# A helical minibinder for a Parcubacteria CARD domain-containing protein

A phenylalanine flanked by two prolines marks the tail of this target, a CARD domain-containing protein from the Parcubacteria group. The rest of the site is mostly helical, with hydrophobic side chains running between charged ones. The binder is a 93-residue minibinder that lays two long helices against it.

Target sequence: MAKEISNNEILTAIKENQKAIKENSNTIKESQNAIAENQKEIKEMRADSQEILEAINAFSGETDKRFAKLENKVNSLPDKNYLDEKLSDLRGDLVVLTRKEDTKVKKLVKIMKKRKLLNDNEVKEIMSMEPFPQLSL

Starting binder: GKKKKDKDKEKLVKKLKQYVKDSKKDTKYLMQIFDTIQELLKADDNDDDDDDILELLEELVEHLEKFIKFYKEYIEPSWKPLWKEFIKVIKDD

A model of the two together, with the target as the first chain:
């Protein structure tokens, strides 16, 4: 004996499809919002990378100038307080640079994990390398 | 297709691991810089001889040059391809 599909079963299937379409629309909207927030974080990462490059170039240029002057003034070292201040400044700048690099990598890993481009094992492997250890002043 | 997405993901992960590995190598020079700065501060605090301080300053310059050279030659050039592959993979998702 063959079973026939009732009008009520057809209406129920139509309503279930309409509900699924609405849920998909909401999911797409949430995904679009998440993409926009990720795009903002990506823009910030680009700016951070540019600042790091500028800091490295400044260190290189300043280092060349300072030590060329040092070679020309063998018999007159800087004042002890001035030397201590500049060494502490250099140490602080290096700590900041290192933390910015660490943050940049962590942001990228976070986004990749969120997008399921990295699994938990891959995240652990990368983070265990500790490329930028925490440095203290 | 699906094969291309998996290949692009694998390439992205490889580039990230290489970037982190290269950054780890430069940390060795960074630690030498920190150790030399600490010796300079200690030597200055102890009123050590000017020749000793000058020698430590020369060591500091050498370590800084190694750090900067490695960063510019290996780390900085590897960021841009990593970034491009990341954007490519994200857009294909």
């Amino acid at each position: 004996m063959a079973k026939e599909i009732s009008n009520n079963e057809i209406l129920t299937a139509i309503k279930e499809n309409q509900k699924a379409i609405k849920e998909n629309s909401n999911t797409i909207k949430e995904s679009q919002n998440a993409i926009a927030e990720n795009q903002k974080e990506i823009k910030e990462m680009r700016a951070d990378s540019q600042e790091i490059l500028e800091a490295i170039n400044a260190f290189s240029g300043e280092t060349d100038k300072r030590f060329a002057k040092l070679e020309n003034k063998v018999n007159s070292l800087p004042d002890k307080n001035y030397l201590d201040e500049k060494l502490s400044d250099l140490r602080g700048d290096l700590v900041v640079l290192t933390r910015k690099e660490d943050t940049k990598v962590k942001k990228l890993v976070k986004i990749m994990k969120k997008r399921k481009l990295l699994n938990d094992n891959e995240v652990k492997e990368i983070m265990s390398m500790e490329p930028f250890p925490q440095l203290s002043l | 297709g699906k094969k291309k997405k998996d290949k692009d993901k694998e390439k992205l992960v490889k580039k990230l691991k290489q970037y982190v590995k290269d950054s780890k190598k430069d940390t060795k020079y960074l630690m030498q810089i920190f150790d030399t700065i600490q010796e300079l501060l200690k030597a200055d605090d102890n009123d050590d001889d000017d020749d000793d301080i000058l020698e430590l300053l020369e060591e500091l310059v050498e370590h800084l040059e190694k750090f900067i050279k490695f960063y510019k030659e290996y780390i900085e050039p590897s960021w841009k391809p990593l970034w491009k592959e990341f954007i490519k993979v994200i857009k294909d998702d």

Every structure and every effect on binding described here is a computer prediction, with no measurement behind it. Each design is made from the incumbent, the best binder so far, and compared with it. Edits carry forward only when a design becomes the incumbent, and they are always made to the binder.

## The target's C-terminal region

The first design changes Val20 to Ala, and predicted binding is weaker. Val20, on the binder's first helix, rests against the target's Met129 and Pro131. Alanine's lone methyl group probably cannot fill that space, although the variant has no reliable pose to confirm this.

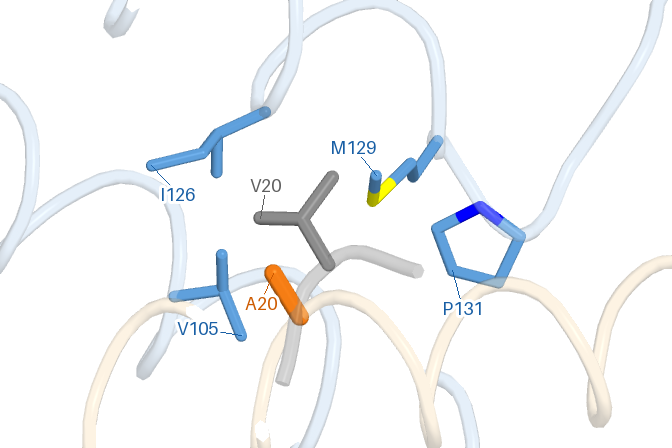
Val20 to Ala near the target's Ile126, Met129 and Pro131, with the old side chain gray, the new one orange and target residues blue. In every panel, a dashed line is a polar contact in that particular model; a bond that most other predictions lack is treated as absent in the text.

Changing Lys17 to Arg together with Asp93 to Glu makes predicted binding much weaker. In the incumbent, Lys17 forms a salt bridge with the target's Glu125 and touches Ile126, while Asp93, at the binder's C-terminus, pairs with the target's Arg115. Both edits keep the charge but alter its reach. The new pose is uncertain, and neither edit can be singled out.

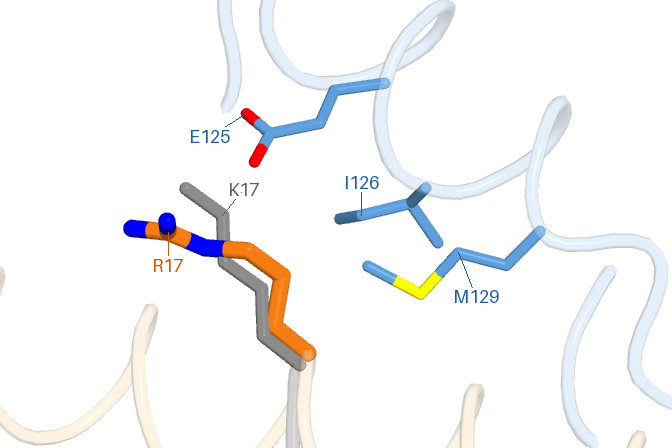
Lys17 to Arg, overlaid on the incumbent's pose, with the target's Glu125, Ile126 and Met129.

With Ile90 to Leu, predicted binding is much weaker. Ile90, near the end of the second helix, lies against the target's Arg115 and hydrogen bonds to it through the backbone. Leucine is the same size but branches farther out, so shape may matter here. With no dependable pose, that remains an inference.

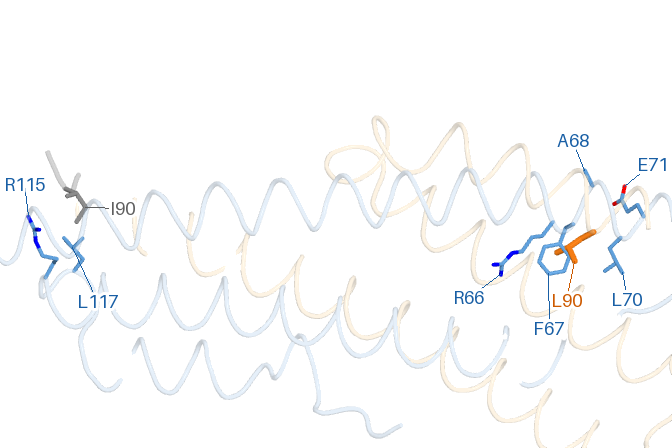
Ile90 to Leu, overlaid on the incumbent's pose, with target residues including Arg115 and Leu117.

## Along the binder's two helices

The next design combines Leu41 to Gln with Trp83 to Met, and predicted binding is stronger. Leu41, late in the first helix, packs against the target's Asp84 and Leu87. Glutamine keeps the Leu87 contact and hydrogen bonds to Asp84 and Ser88, a plausible match for this partly polar patch. On the second helix, Met83 still touches the target's Met45 but gives up the tryptophan's contact with Ile42. Either edit could supply the gain, and both enter the new incumbent.

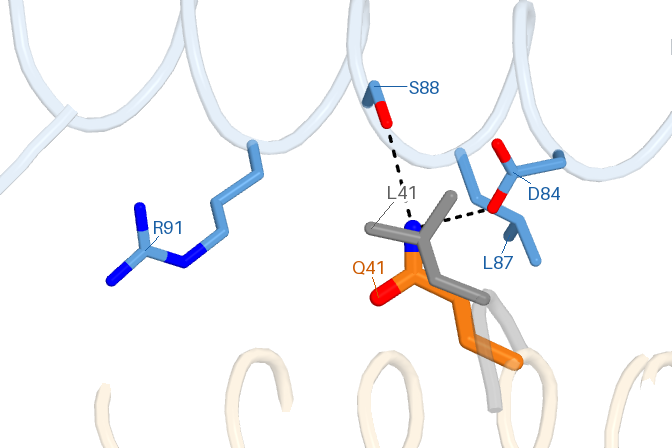
Leu41 to Gln beside the target's Asp84, Leu87, Ser88 and Arg91.

Predicted binding is weaker for Lys17 to Asn with Asp50 to Leu. The short, neutral asparagine loses the salt bridge to the target's Glu125 and only grazes Ile126. At the start of the second helix, Leu50 settles against the target's Val74, which the aspartate hardly reaches. The lost charge pair may outweigh that packing, though the binder's Trp79 also loses its hydrogen bond to the target's Ser49.

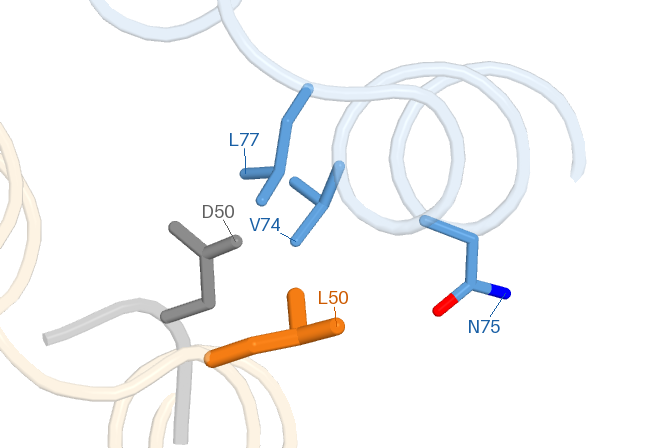
Asp50 to Leu near the target's Val74, Asn75 and Leu77.

Lys72 to Met and Phe86 to Lys together give much weaker predicted binding. Both sit on the second helix, where Lys72 leans on the target's Ile56 and Phe86 nestles among its Met45, Leu108, Ile111 and Met112. Burying a charge in that hydrophobic pocket is the likelier problem, but the edits are not separated and the variant cannot be placed with confidence.

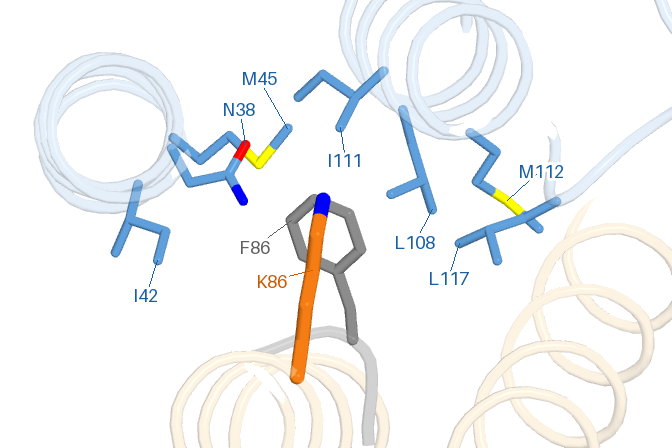
Phe86 to Lys among the target's Met45, Leu108, Ile111 and Met112.

When Leu30 to Val is paired with Glu76 to Tyr, predicted binding is again much weaker. Leu30, midway along the first helix, reaches the target's Leu94 and Thr98, and Glu76 on the second helix touches its Leu53. Valine may fall short, or the tyrosine ring may crowd its neighbors. No trustworthy pose emerges to tell these apart.

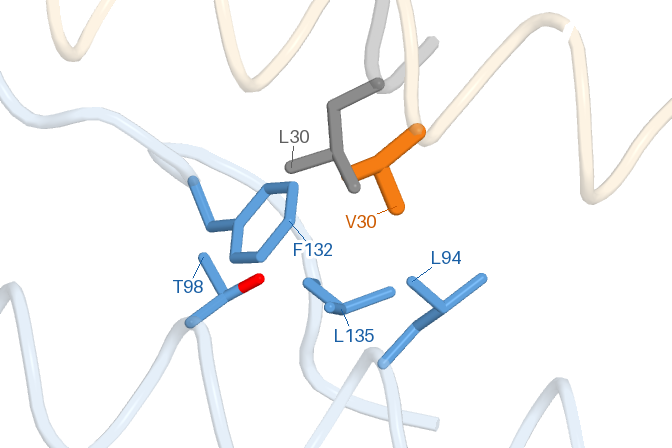
Leu30 to Val with the target's Leu94, Thr98, Phe132 and Leu135.

Thr27 to Leu leaves predicted binding weaker. Thr27, on the first helix, touches the target's Pro131 and hydrogen bonds to its backbone. Leucine packs against both Pro131 and Phe132 but has no hydroxyl group. The added hydrophobic contact apparently does not pay for the lost bond to the tail.

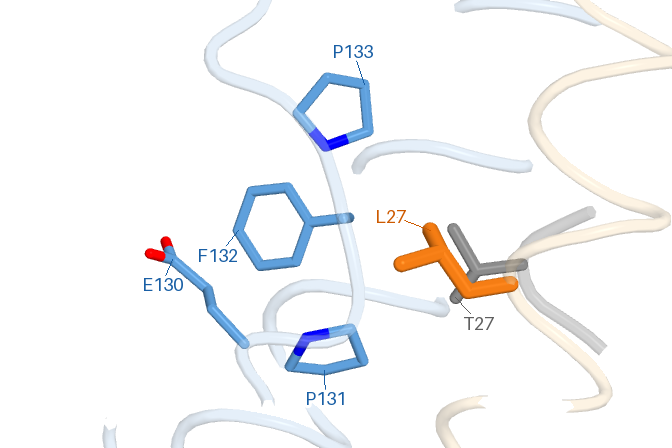
Thr27 to Leu beside the target's Glu130, Pro131, Phe132 and Pro133.

## The central helices and flanking pockets

For Val61 to Lys with Glu65 to Asp, predicted binding is stronger. Val61, in the second helix, touches the target's Phe67. Lysine keeps that contact, lies along the target's Thr63 and Asp64, and forms a salt bridge with the latter, so both its carbon chain and its charge find partners. Glu65 has no steady partner, and Asp65 sits near the like charge of that same Asp64. The lysine therefore looks the more likely source of the gain. The design becomes the incumbent with both edits.

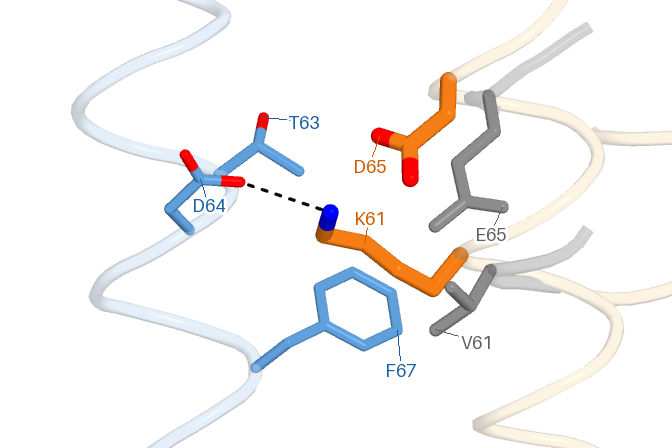
Val61 to Lys and Glu65 to Asp near the target's Thr63, Asp64 and Phe67.

Ile37 to Thr plus Ile90 to Ala results in weaker predicted binding. On the first helix, Ile37 spans the target's Leu87, Leu90 and Arg91, whereas threonine reaches only Leu87. The binder's Ile90 by now packs against the target's Asn38, Ile42 and Arg115, and alanine holds none of them steadily. Each edit removes hydrophobic bulk, so both may contribute.

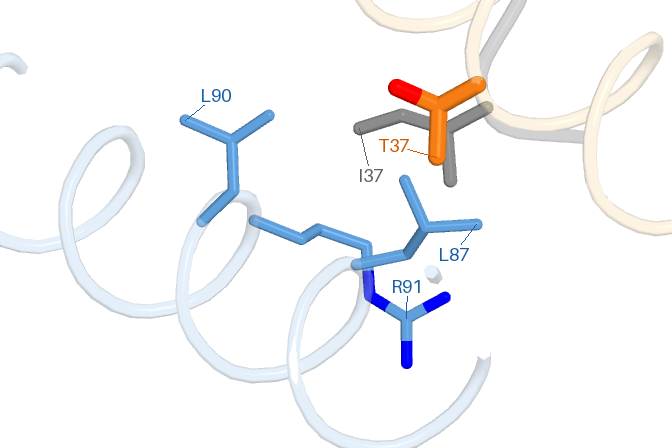
Ile37 to Thr facing the target's Leu87, Leu90 and Arg91.

A design with Leu16 to Phe and Leu57 to Asp shows much weaker predicted binding. Leu16 on the first helix fits against the target's Met112 and Ile126, and Leu57 on the second covers its Phe67 and Leu70. A ring could overfill the first site, and a carboxylate is poorly suited to the second. The modelled pose is too uncertain to check either idea.

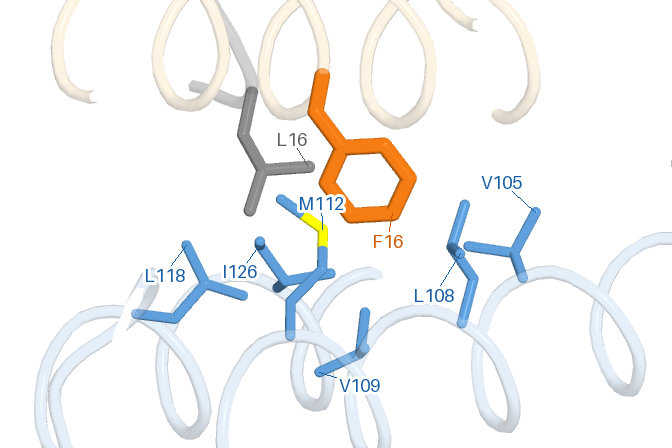
Leu16 to Phe among target residues including Leu108, Met112 and Ile126.

Phe86 to Tyr with Ile87 to Arg leaves predicted binding about the same. Tyrosine keeps a ring against the target's Leu108 and Met112 and adds hydrogen bonds to Glu41 and Arg115. Next to it, Arg87 touches the target's Ile42 as the isoleucine does, but brings a positive charge near Arg46. A gain and a penalty may cancel. Neither edit is kept.

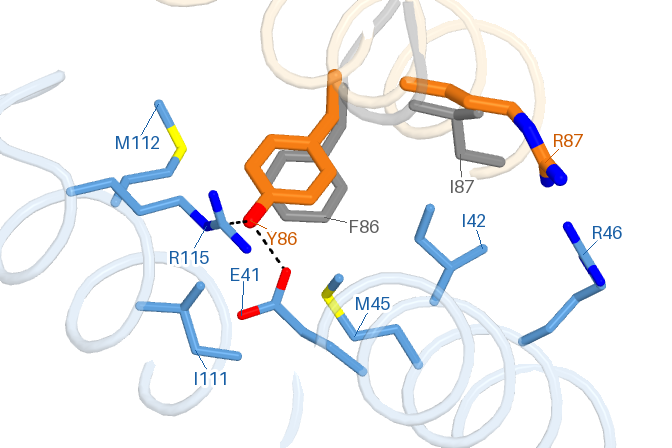
Phe86 to Tyr and Ile87 to Arg with the target's Glu41, Ile42, Arg46 and Arg115.

## The binder's turn and the helices leading from it

Predicted binding is weaker with Asp44 to Glu and Lys61 to Val. Near the end of the first helix, Glu44 keeps the aspartate's contacts with the target's Lys80 and Leu83 and adds a backbone hydrogen bond with Lys80, but it approaches the negative Asp84. Val61 retains only the target's Phe67, giving up Thr63 and the salt bridge to Asp64. Both changes plausibly worsen the match of charges.

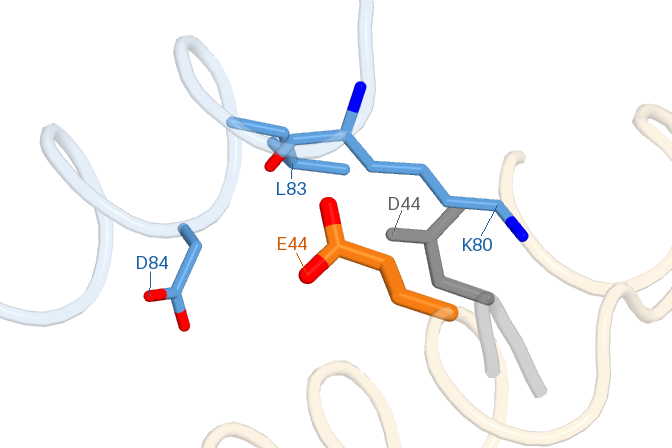
Asp44 to Glu beside the target's Lys80, Leu83 and Asp84.

Asp50 to Lys, on its own, makes predicted binding stronger. The aspartate touches the target's Val74, and the longer lysine reaches Asn75 as well, at the end of a target helix. Such helix ends expose backbone carbonyls, which generally suit a positive side chain better than a negative one. Lys50 joins the incumbent.

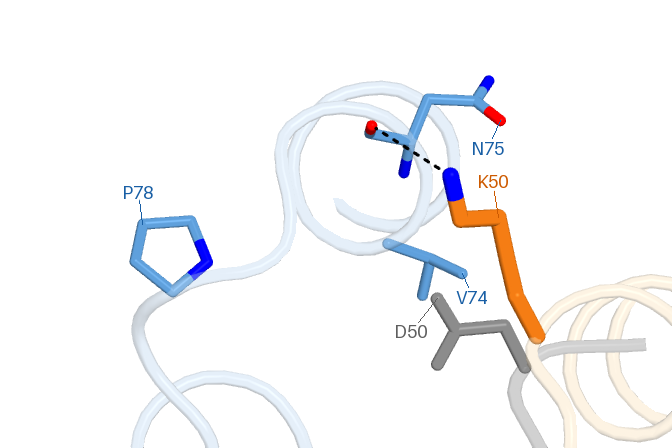
Asp50 to Lys near the target's Val74, Asn75 and Pro78.

Four edits come together next: Leu40 to Val, Asp44 to Leu, Leu64 to Val and Phe67 to Tyr. Predicted binding is stronger. On the first helix, Val40 keeps the contact with the target's Leu87, and Leu44 stays on Leu83 while leaving Lys80. On the second, Val64 still meets the target's Phe59, Phe67 and Leu90, and Tyr67 still meets its Leu94. Removing an acid from beside Leu83 and Asp84 may help, but these largely unchanged contacts do not explain the gain. All four edits carry forward.

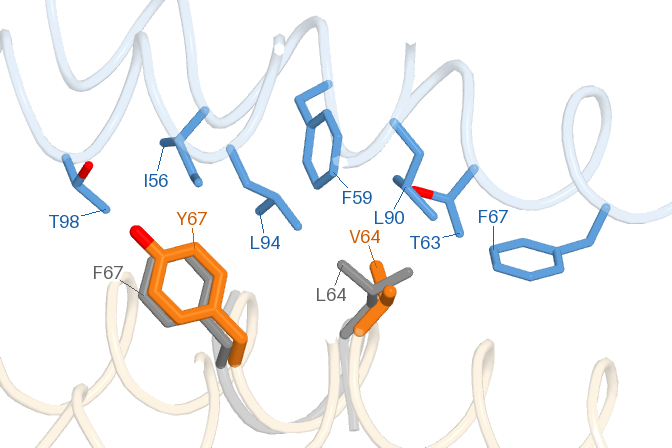
Leu64 to Val and Phe67 to Tyr among the target's Phe59, Phe67, Leu90 and Leu94.

## Charged side chains along the interface

Lys9 to Glu leaves predicted binding essentially unchanged. Early in the first helix, either side chain rests on the target's Leu117. The contact presumably uses the carbon portion of the residue, with the charge mattering little. The incumbent keeps Lys9.

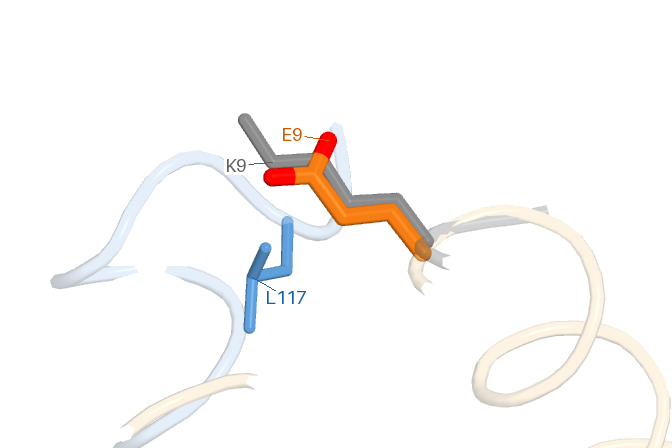
Lys9 to Glu beside the target's Leu117.

Combining Phe34 to Glu with Lys61 to Ile gives weaker predicted binding. Phe34, on the first helix, packs against the target's Arg91, Leu94 and Leu135. Glutamate forms a salt bridge with Arg91 and touches Ser136, but abandons both leucines. Ile61, like valine before it, holds only the target's Phe67. The new salt bridge seems insufficient to cover the losses at the two positions.

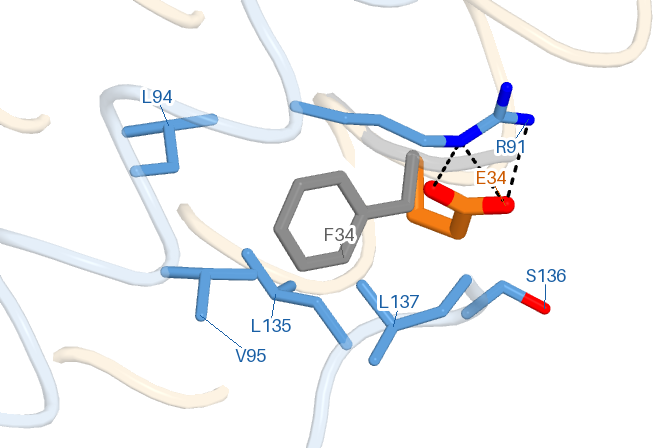
Phe34 to Glu with the target's Arg91, Leu94, Leu135 and Ser136.

Returning Lys50 to Asp makes predicted binding much weaker. In the incumbent, Lys50 hydrogen bonds to the backbone of the target's Asn75, while aspartate finds no lasting contact. This agrees with the earlier edit in the opposite direction and supports the idea that the helix end prefers a long, positive hydrogen-bond donor.

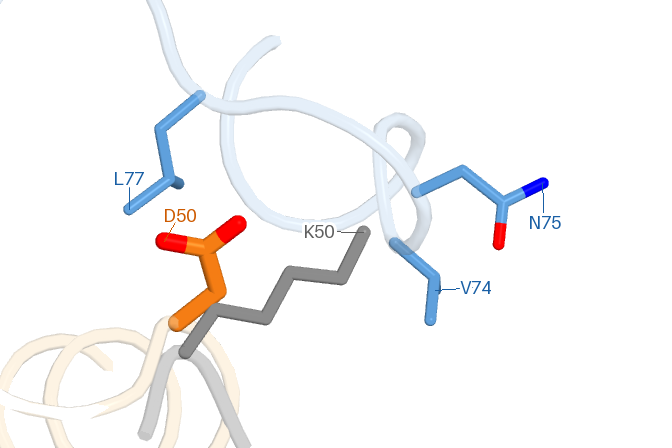
Lys50 to Asp near the target's Val74, Asn75 and Leu77.

## The assembled interface

The best design overall is the incumbent produced by the four combined edits. Relative to the start, it carries Val40, Gln41, Leu44, Lys50, Lys61, Val64, Asp65, Tyr67 and Met83. Its predicted binding is much stronger, and its interface is modelled with confidence. The hydrogen bonds first seen for Gln41 do not persist in this model.

Final binder: GKKKKDKDKEKLVKKLKQYVKDSKKDTKYLMQIFDTIQEVQKALDNDDDKDDILELLEELKEHVDKYIKFYKEYIEPSWKPLMKEFIKVIKDD

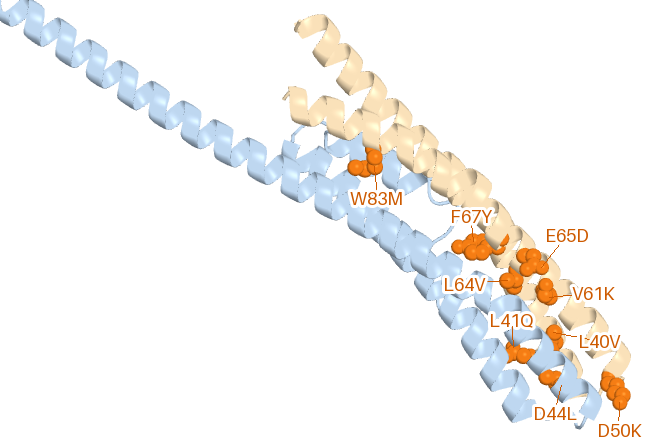
The final complex, with the target pale blue, the binder pale orange and side chains that differ from the start shown as orange spheres.

## What the target wants

The predictions favor a long, closely fitted hydrophobic face. On the binder's first helix, Leu16 and Val20 cover the target's Met112, Ile126 and Met129, while Leu30, Phe34 and Ile37 follow its surface from Leu87 to Thr98. On the second, Leu57 meets the target's Leu70, an aromatic ring at position 86 fills the pocket by Leu108 and Met112, and Ile90 lies against Ile42 and Arg115. Single edits support Val20 and Ile90 directly, whereas the others were changed only in combinations.

Among polar residues, the clearest predicted preference is for lysine at binder position 50, facing the target's Asn75 backbone. The models also favor threonine over leucine at position 27 by the target's tail. Paired edits point to Lys61 for the target's Asp64 and Lys17 for its Glu125. Position 9 accepts either charge.

The predictions argue against shrinking the fitted hydrophobic residues, placing charges in their pockets, or trading polar contacts for extra packing. Acid at binder position 50 is disfavored, and like charges near the target's Asp84 or Arg46 deserve caution. Even a conservative edit needs checking, since isoleucine to leucine at position 90 is enough to make predicted binding much weaker.